A nanobody against ribosomal protein L7A from Hamiltosporidium

Target sequence: MKQTLESDIFDIKKLEKEQSDKILNILKDSNSYLTTYNQLMNIYEDIHGKRVSYIFVCQDDIQHTFIFQHLPLFARHYNIKLYKFPKGTQKVIEKICNKKFVNIISIFKDDPITVKIEKIFLL

Starting nanobody: QVQLQESGGGLVQAGGSLRLSCTTSGRTSLIGQVSWFRQAPGEEREFVGAINTTGGSTYYADSVKGRFTISRDNAKNTFYLQMNSLKTEDTAVYYCAATFRFDVRRAEDFRYWGQGTQVTVSS

Predicted starting complex, target first:
């Protein structure tokens, strides 16, 4: 019961391809976001730390399930909008970020790109 | 945001066994990893072992592999360090520590600490 209920409640919503493409274009024009899980956790361990508005993950591109099991509970607790990119997106993100092994993108609440991202979901 | 309390320390003869407990409170659902460290007089804190709270995977320092086991009580936010085949060099203050992060082992990687419990192994 516990595992089934948690899985159903905390499944990560997948971005539509059009939404994903628009988000990727926004990311190309900025480098002000976090790109690792531990960076995100580190800021949240500080009660006075910066906060994020959105988390985007490459769940379908990687095998490490323990991060993605914890993250929905974390996002729910802090009222963060959590989505996953379609399969195949991780390599594009790594090129955009010029970094290897990027599987998570966290957008700061006070960053101007939050407004651009919000518009993608309002229509 | 997380509080930890160790218990179960004491005096034990070499070759004996002892089980330490770490009771967690506060935002315990956000804990990604619980780790045990130890510190002998005049030494730096030494990593002993860790458990990832998602999936329950464990890993240990080479000096304790095969002798020490970390486990979790499913019904409580309590973590255990079972220490078997104790040696005099295991004498130390033992600490439990917690972080929202995963797969970290340096003391600097942990935000939340217990106060420690003394383990003394006599010959």
């Amino acid at each position: 019961m516990k595992q089934t209920l948690e899985s159903d409640i905390f499944d990560i919503k997948k971005l539509e391809k059009e939404q994903s493409d628009k988000i990727l274009n926004i990311l190309k024009d900025s480098n002000s976001y976090l790109t690792t899980y531990n960076q995100l956790m580190n800021i949240y361990e500080d009660i006075h730390g910066k906060r994020v508005s959105y988390i985007f993950v490459c769940q379908d591109d990687i095998q490490h399930t323990f991060i993605f099991q914890h993250l929905p509970l974390f996002a729910r607790h802090y009222n963060i909008k959590l989505y996953k990119f379609p399969k195949g997106t991780q390599k594009v993100i790594e090129k955009i970020c010029n970094k290897k092994f990027v599987n998570i993108i966290s957008i700061f609440k006070d960053d101007p790109i939050t407004v651009k991202i919000e518009k993608i979901f309002l229509l | 945001q997380v509080q930890l309390q160790e218990s179960g320390g004491g005096l034990v003869q070499a070759g004996g066994s002892l089980r330490l407990s770490c009771t967690t409170s506060g935002r315990t659902s956000l804990i990604g990893q619980v780790s045990w460290f130890r510190q002998a007089p005049g030494e730096e804190r030494e990593f002993v072992g860790a458990i990832n709270t998602t999936g329950g995977s464990t890993y240990y320092a080479d000096s304790v592999k095969g002798r020490f086991t970390i486990s979790r009580d499913n019904a409580k936010n309590t973590f255990y360090l079972q220490m078997n085949s104790l040696k005099t060099e295991d004498t130390a203050v033992y600490y439990c520590a917690a972080t929202f992060r995963f797969d970290v082992r340096r003391a600097e990687d942990f935000r939340y600490w217990g106060q420690g419990t003394q383990v003394t192994v006599s010959s």

The starting design sits on a largely helical face of L7A. Its CDR3 loop crosses the target helix bearing Y37, N38, M41 and E45, with several hydrogen bonds converging on E45. CDR1 lies against the target rings of H70, F74, H77 and Y78, CDR2 meets target F66 and Q69, and the binder's Q1 reaches target Y44, E45, I47 and Y78. Numbering runs sequentially along each chain and follows no antibody scheme.

Every structure and every verdict on binding here is computed, not measured. Each round makes replacements in the reference, the best nanobody so far.

1. G32F/R101Q changes a CDR1 glycine with no lasting target contact and a CDR3 arginine that rests against target N38 and M41. For binding to the target, the pair is predicted to be very harmful, and the starting design remains the reference. The variant cannot be placed reliably. A ring in place of glycine may distort CDR1, or the charge at 101 may be missed.

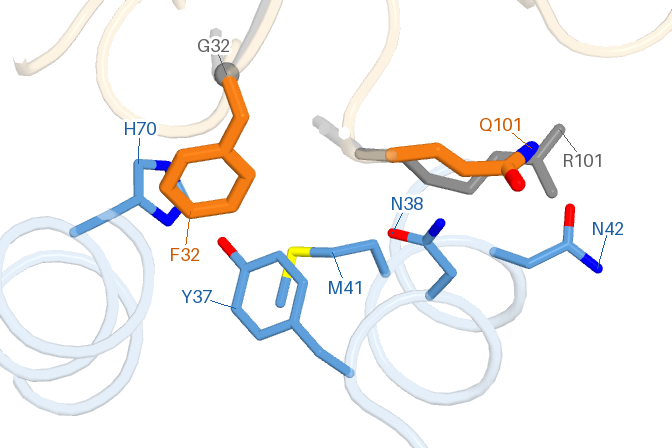
G32F/R101Q overlaid on the reference pose, with old side chains gray, new ones orange, and target Y37, N38, M41, N42 and H70 blue. Throughout, dashed lines are the polar contacts of just the one model drawn; only those that persist from model to model count as bonds in the text.

2. L30I/R101F alters the same arginine and the CDR1 leucine that lies against target F74, H77 and Y78. Applied to this binder, it yields a much looser predicted binder and is dropped. No dependable binding geometry emerges. Phenylalanine removes a positive charge near target E45, while isoleucine branches closer to the backbone and may fit the rings poorly.

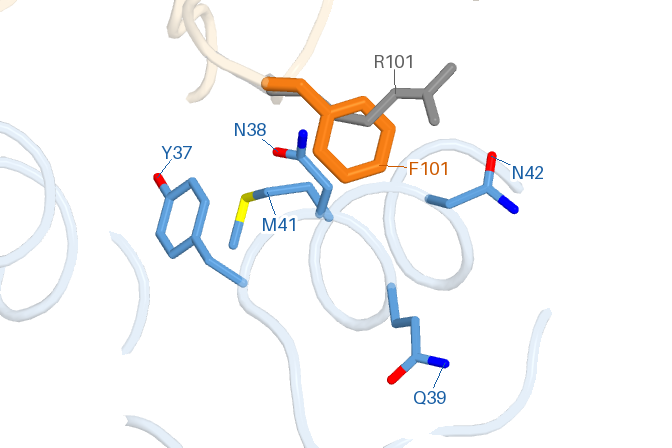
R101F overlaid on the reference pose, near target N38, M41 and N42.

3. L30V/R111K shortens that leucine and replaces a CDR3 arginine that touches target E45 and D46 and hydrogen-bonds to the E45 backbone. It would seem that the pair leaves predicted affinity lower, so the reference stands. The new contacts are uncertain. Valine may fall short of the target rings, and lysine, though still positive, may not reproduce arginine's hydrogen bond.

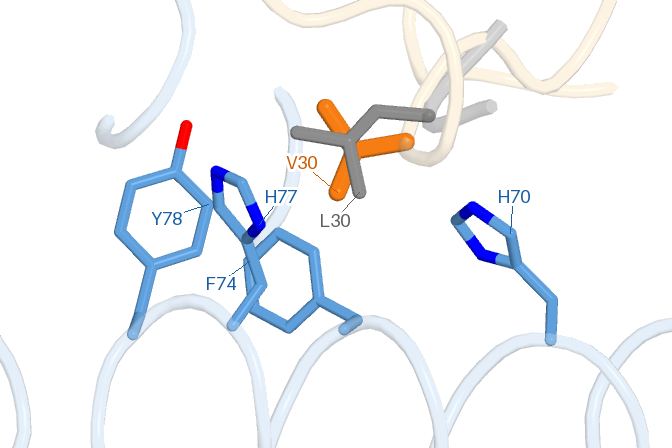
L30V beside target H70, F74, H77 and Y78.

4. F100L/R101K changes neighbours in CDR3: F100 contacts target M41, Y44 and E45, and R101 contacts N38 and M41. Here is the call: predicted binding is up, and the variant becomes the reference. L100 keeps M41 and a backbone hydrogen bond to E45 but gives up Y44. K101 still touches N38 and gains a hydrogen bond to target N42 and a salt bridge with E45. These polar gains may outweigh the loss of the binder's Q1 hydrogen bonds to target Y44 and Y78, though neither replacement is tested alone.

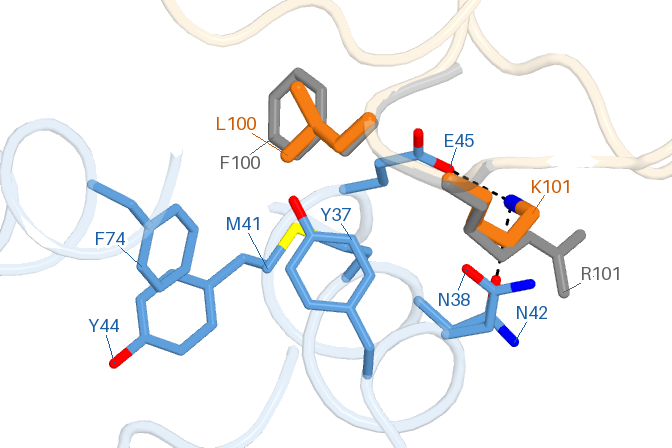
F100L/R101K among target N38, M41, N42, Y44 and E45.

5. L30S/K101Y replaces the leucine, now against target F74 and H77, and the lysine that engages N42 and E45. Next to the reference, the variant is expected to bind far worse, and it is set aside. Its position on the target is unresolved. Serine offers little nonpolar surface and tyrosine cannot form the salt bridge, so both loops may lose their hold.

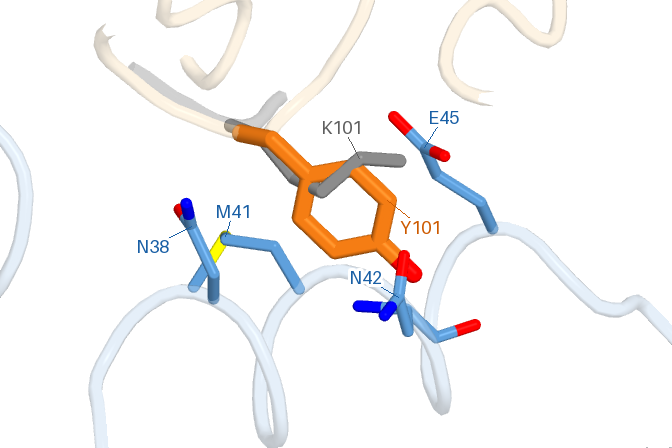
K101Y overlaid on the reference pose, with target N38, M41, N42 and E45.

6. T54V/L100G changes the CDR2 threonine, which touches target F66 and Q69 and hydrogen-bonds to H70, and the leucine on target M41 and E45. Assuming the binder acquires both, the modelled complex is far less stable, and neither is kept. There is no trustworthy pose to inspect. Valine resembles threonine in shape but lacks its hydroxyl; glycine removes the side chain covering M41 and may make CDR3 too flexible.

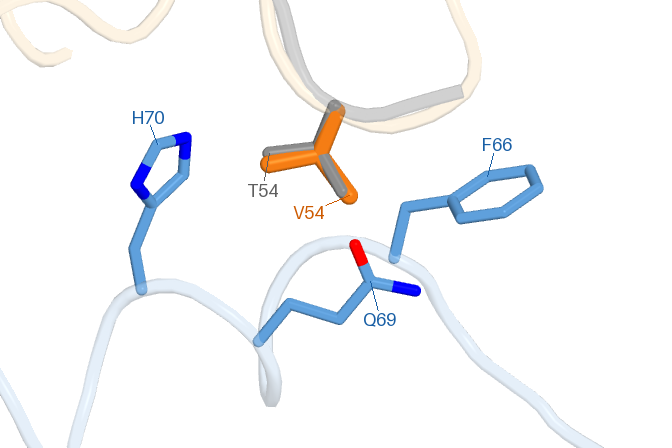
T54V overlaid on the reference pose, with target F66, Q69 and H70.

7. L100P/K101T replaces the two residues that together hold target M41, N42 and E45. The predicted effect on binding is severely harmful, and the reference is retained. No clear binding mode is found. Proline restricts the backbone and has no amide hydrogen to donate, which may break the bond to E45, while threonine is short and uncharged.

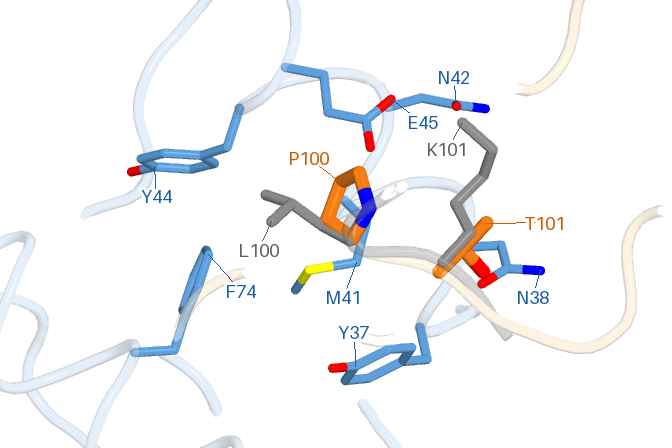
L100P/K101T overlaid on the reference pose, near target N38, M41, N42 and E45.

8. T54N acts alone on the threonine beside target F66, Q69 and H70. This replacement yields a much looser binder in the prediction and is rejected. Without a reliable pose the cause is unclear, but polarity alone appears insufficient. The site may need threonine's particular combination of a compact branched shape and a hydroxyl, which neither asparagine nor valine supplies.

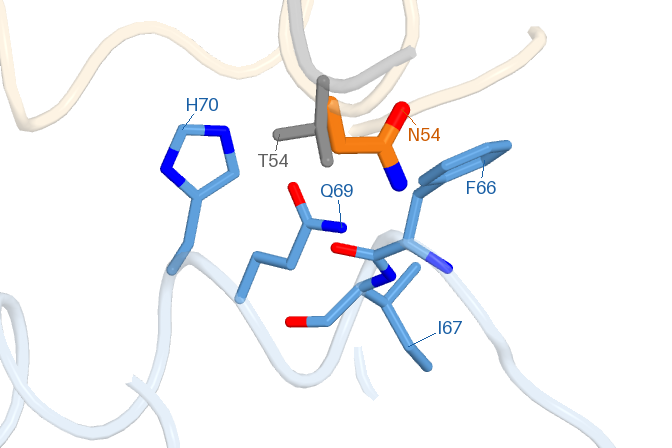
T54N overlaid on the reference pose, with target F66, I67, Q69 and H70.

9. S29T/D103Y changes a CDR1 serine whose backbone hydrogen-bonds to target H70 and a CDR3 aspartate with no persistent contact. The pair appears to leave computed affinity higher, and both replacements enter the reference. T29 only grazes H70, whereas Y103 settles against target F66. The added aromatic contact is a plausible reason, but its effect cannot be separated from that of T29.

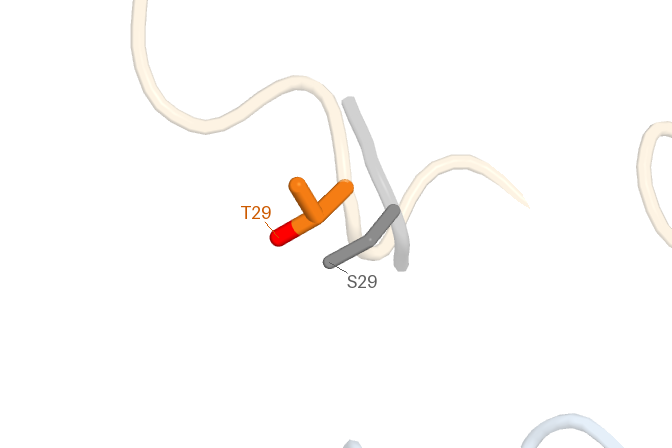
S29T, with no target residue near enough to be drawn.

10. T99H replaces the CDR3 threonine that hydrogen-bonds to target E45. The call is that predicted binding is sharply down, and T99 stays. The variant has no well-defined placement. Histidine can also donate a hydrogen bond, but its larger ring probably cannot do so from the same spot, where binder residues 100 and 101 already surround the glutamate.

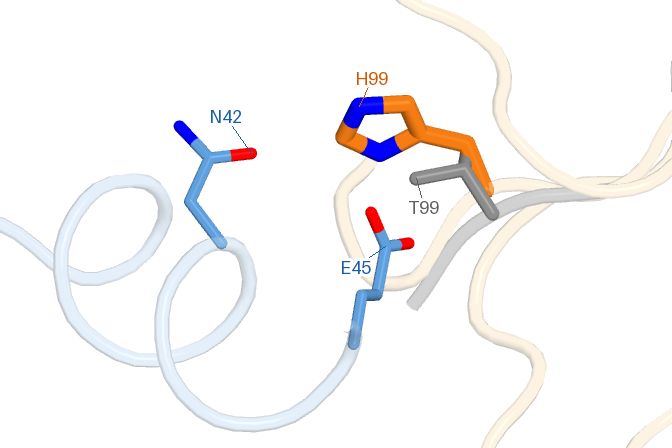
T99H overlaid on the reference pose, with target N42 and E45.

11. R27N/L30E changes a CDR1 arginine that touches target H77 and hydrogen-bonds to Y78, and the leucine now nestled among target H70, L73, F74, H77 and Y78. Compared with the reference, the variant is predicted to bind far worse and is discarded. Its contacts cannot be assigned. Burying a carboxylate in this largely nonpolar patch is probably costly, and asparagine may be too short to reach Y78.

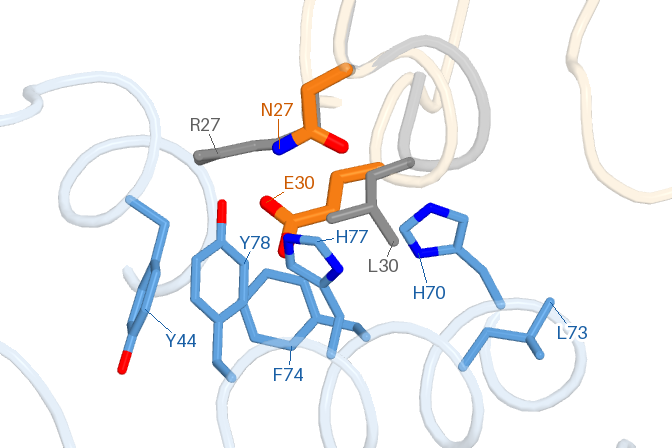
R27N/L30E overlaid on the reference pose, near target L73, F74, H77 and Y78.

12. Y103W enlarges the ring that rests on target F66. If the binder acquires it, the complex is expected to be about as stable as before, so the reference keeps tyrosine. W103 merely brushes F66. Close packing there may matter little, and the gain in round 9 could instead owe something to removing aspartate or introducing T29.

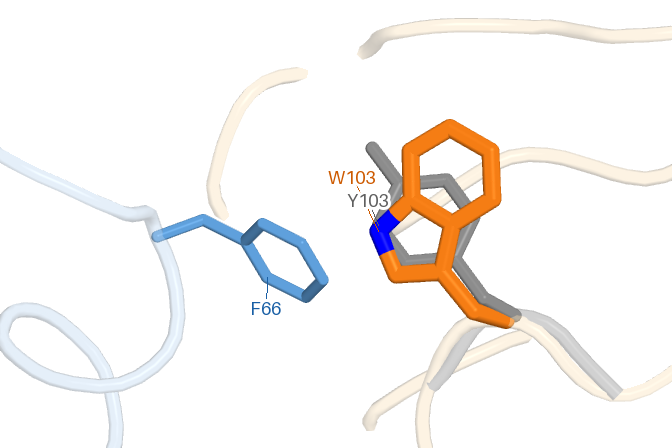
Y103W beside target F66.

13. T99V/F102G replaces the threonine bonded to target E45 and a phenylalanine that contacts target Y37, F66, I67 and H70, its backbone bonded to N38. For modelled binding the pair is very harmful, and it goes no further. No convincing pose results. Valine cannot make threonine's side-chain hydrogen bond, and glycine removes a ring bridging two target segments; either loss could be enough.

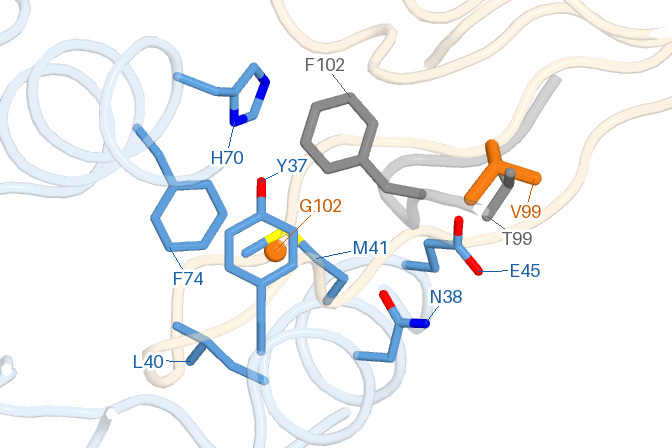
T99V/F102G overlaid on the reference pose, near target Y37, N38, E45 and H70.

14. I31Y/Y112S changes residues in glancing contact with target H70 and E45, respectively. Together the replacements yield a looser predicted binder and are not adopted. Y31 still only skims H70, and S112 has no regular partner. Backbone hydrogen bonds appear from binder T29 to target H70 and from binder L100 to target Y37, but binder L30 loses target Y78. Lost packing may outweigh the added bonds, although the contacts do not settle the cause.

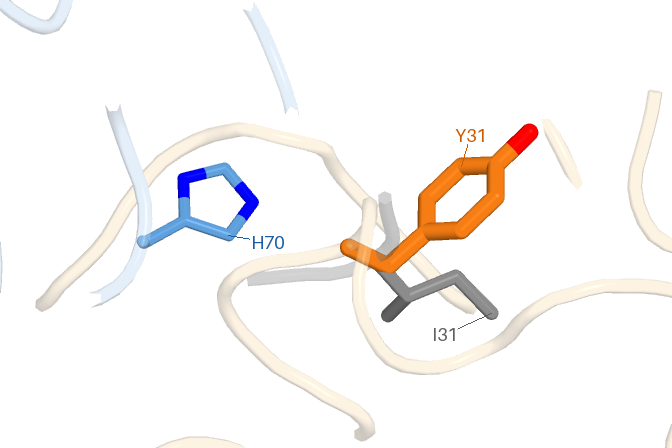
I31Y beside target H70.

15. L30F replaces the leucine that lies among target H70, L73, F74, H77 and Y78, its backbone bonded to H70. It would seem to leave predicted affinity higher, and the variant becomes the reference. F30 keeps L73, F74, H77 and Y78 but loses H70, and binder K101 packs less closely with target N42. Since F30 gains no new partner, the contacts alone do not explain the result. A broad ring may simply fill this aromatic patch better.

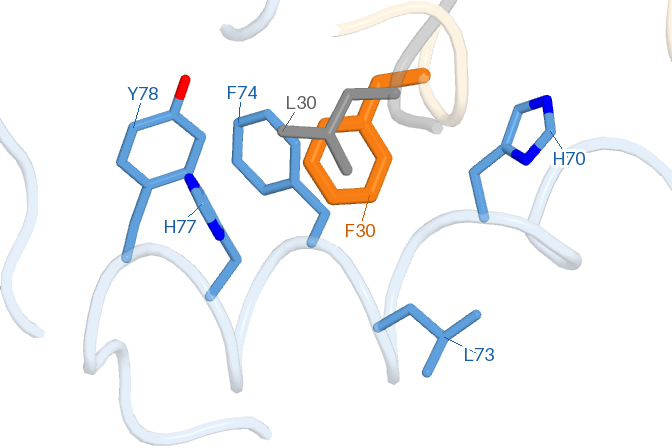
L30F among target H70, L73, F74, H77 and Y78.

16. T99N/F102Y changes the threonine bonded to target E45 and the phenylalanine, which now rests on target Y37 with its backbone still bonded to N38. Here the call is that computed binding is far down, and the reference is unchanged. The variant cannot be positioned with confidence. Asparagine may present its donor at the wrong distance, or tyrosine's hydroxyl may find no room; the blame cannot be divided.

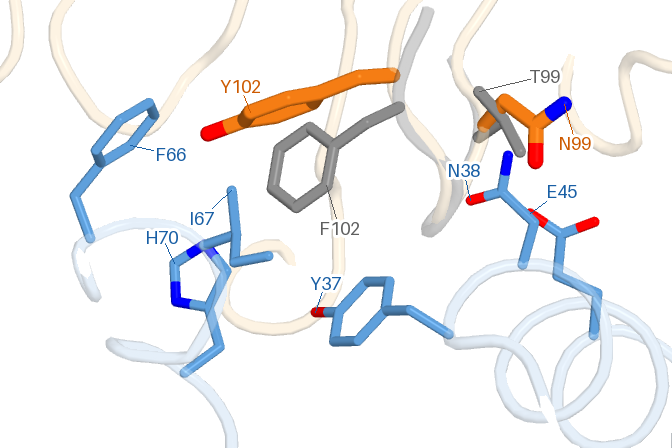
T99N/F102Y overlaid on the reference pose, near target Y37, N38, E45 and F66.

The best design carries S29T/L30F/F100L/R101K/D103Y. It is predicted to bind far better than the starting nanobody, with a confidently modelled interface.

Final sequence: QVQLQESGGGLVQAGGSLRLSCTTSGRTTFIGQVSWFRQAPGEEREFVGAINTTGGSTYYADSVKGRFTISRDNAKNTFYLQMNSLKTEDTAVYYCAATLKFYVRRAEDFRYWGQGTQVTVSS

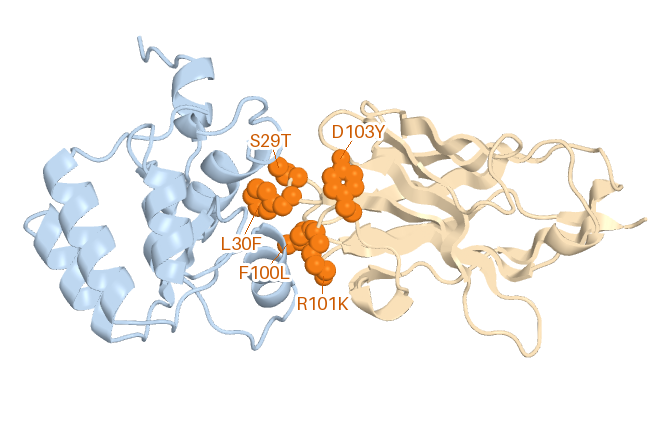
The final complex, with the target pale blue, the binder pale orange and the side chains that differ from the start as orange spheres.

The predictions favor a binder that holds two patches on this target. Around target E45, they favor threonine at binder position 99 for a hydrogen bond, leucine at 100 to cover target M41, and lysine at 101 to link target N42 and E45. Binder F102 rests on target Y37, binder R111 flanks E45, and the CDR3 backbone bonds to both N38 and E45.

At the patch formed by target L73, F74, H77 and Y78, they favor a large nonpolar side chain at binder position 30, with phenylalanine ahead of leucine. Binder R27 adds hydrogen bonds to H77 and Y78, while binder T54 and the I31 backbone engage target H70 nearby. Binder position 103 is peripheral and accepts tyrosine or tryptophan about equally.

The clearest things to avoid are asparagine at 54 and histidine at 99, each very costly by itself in the predictions. Paired replacements also argue, less directly, against small or polar residues at 30, glycine or proline at 100, an uncharged residue at 101, and changes to F102.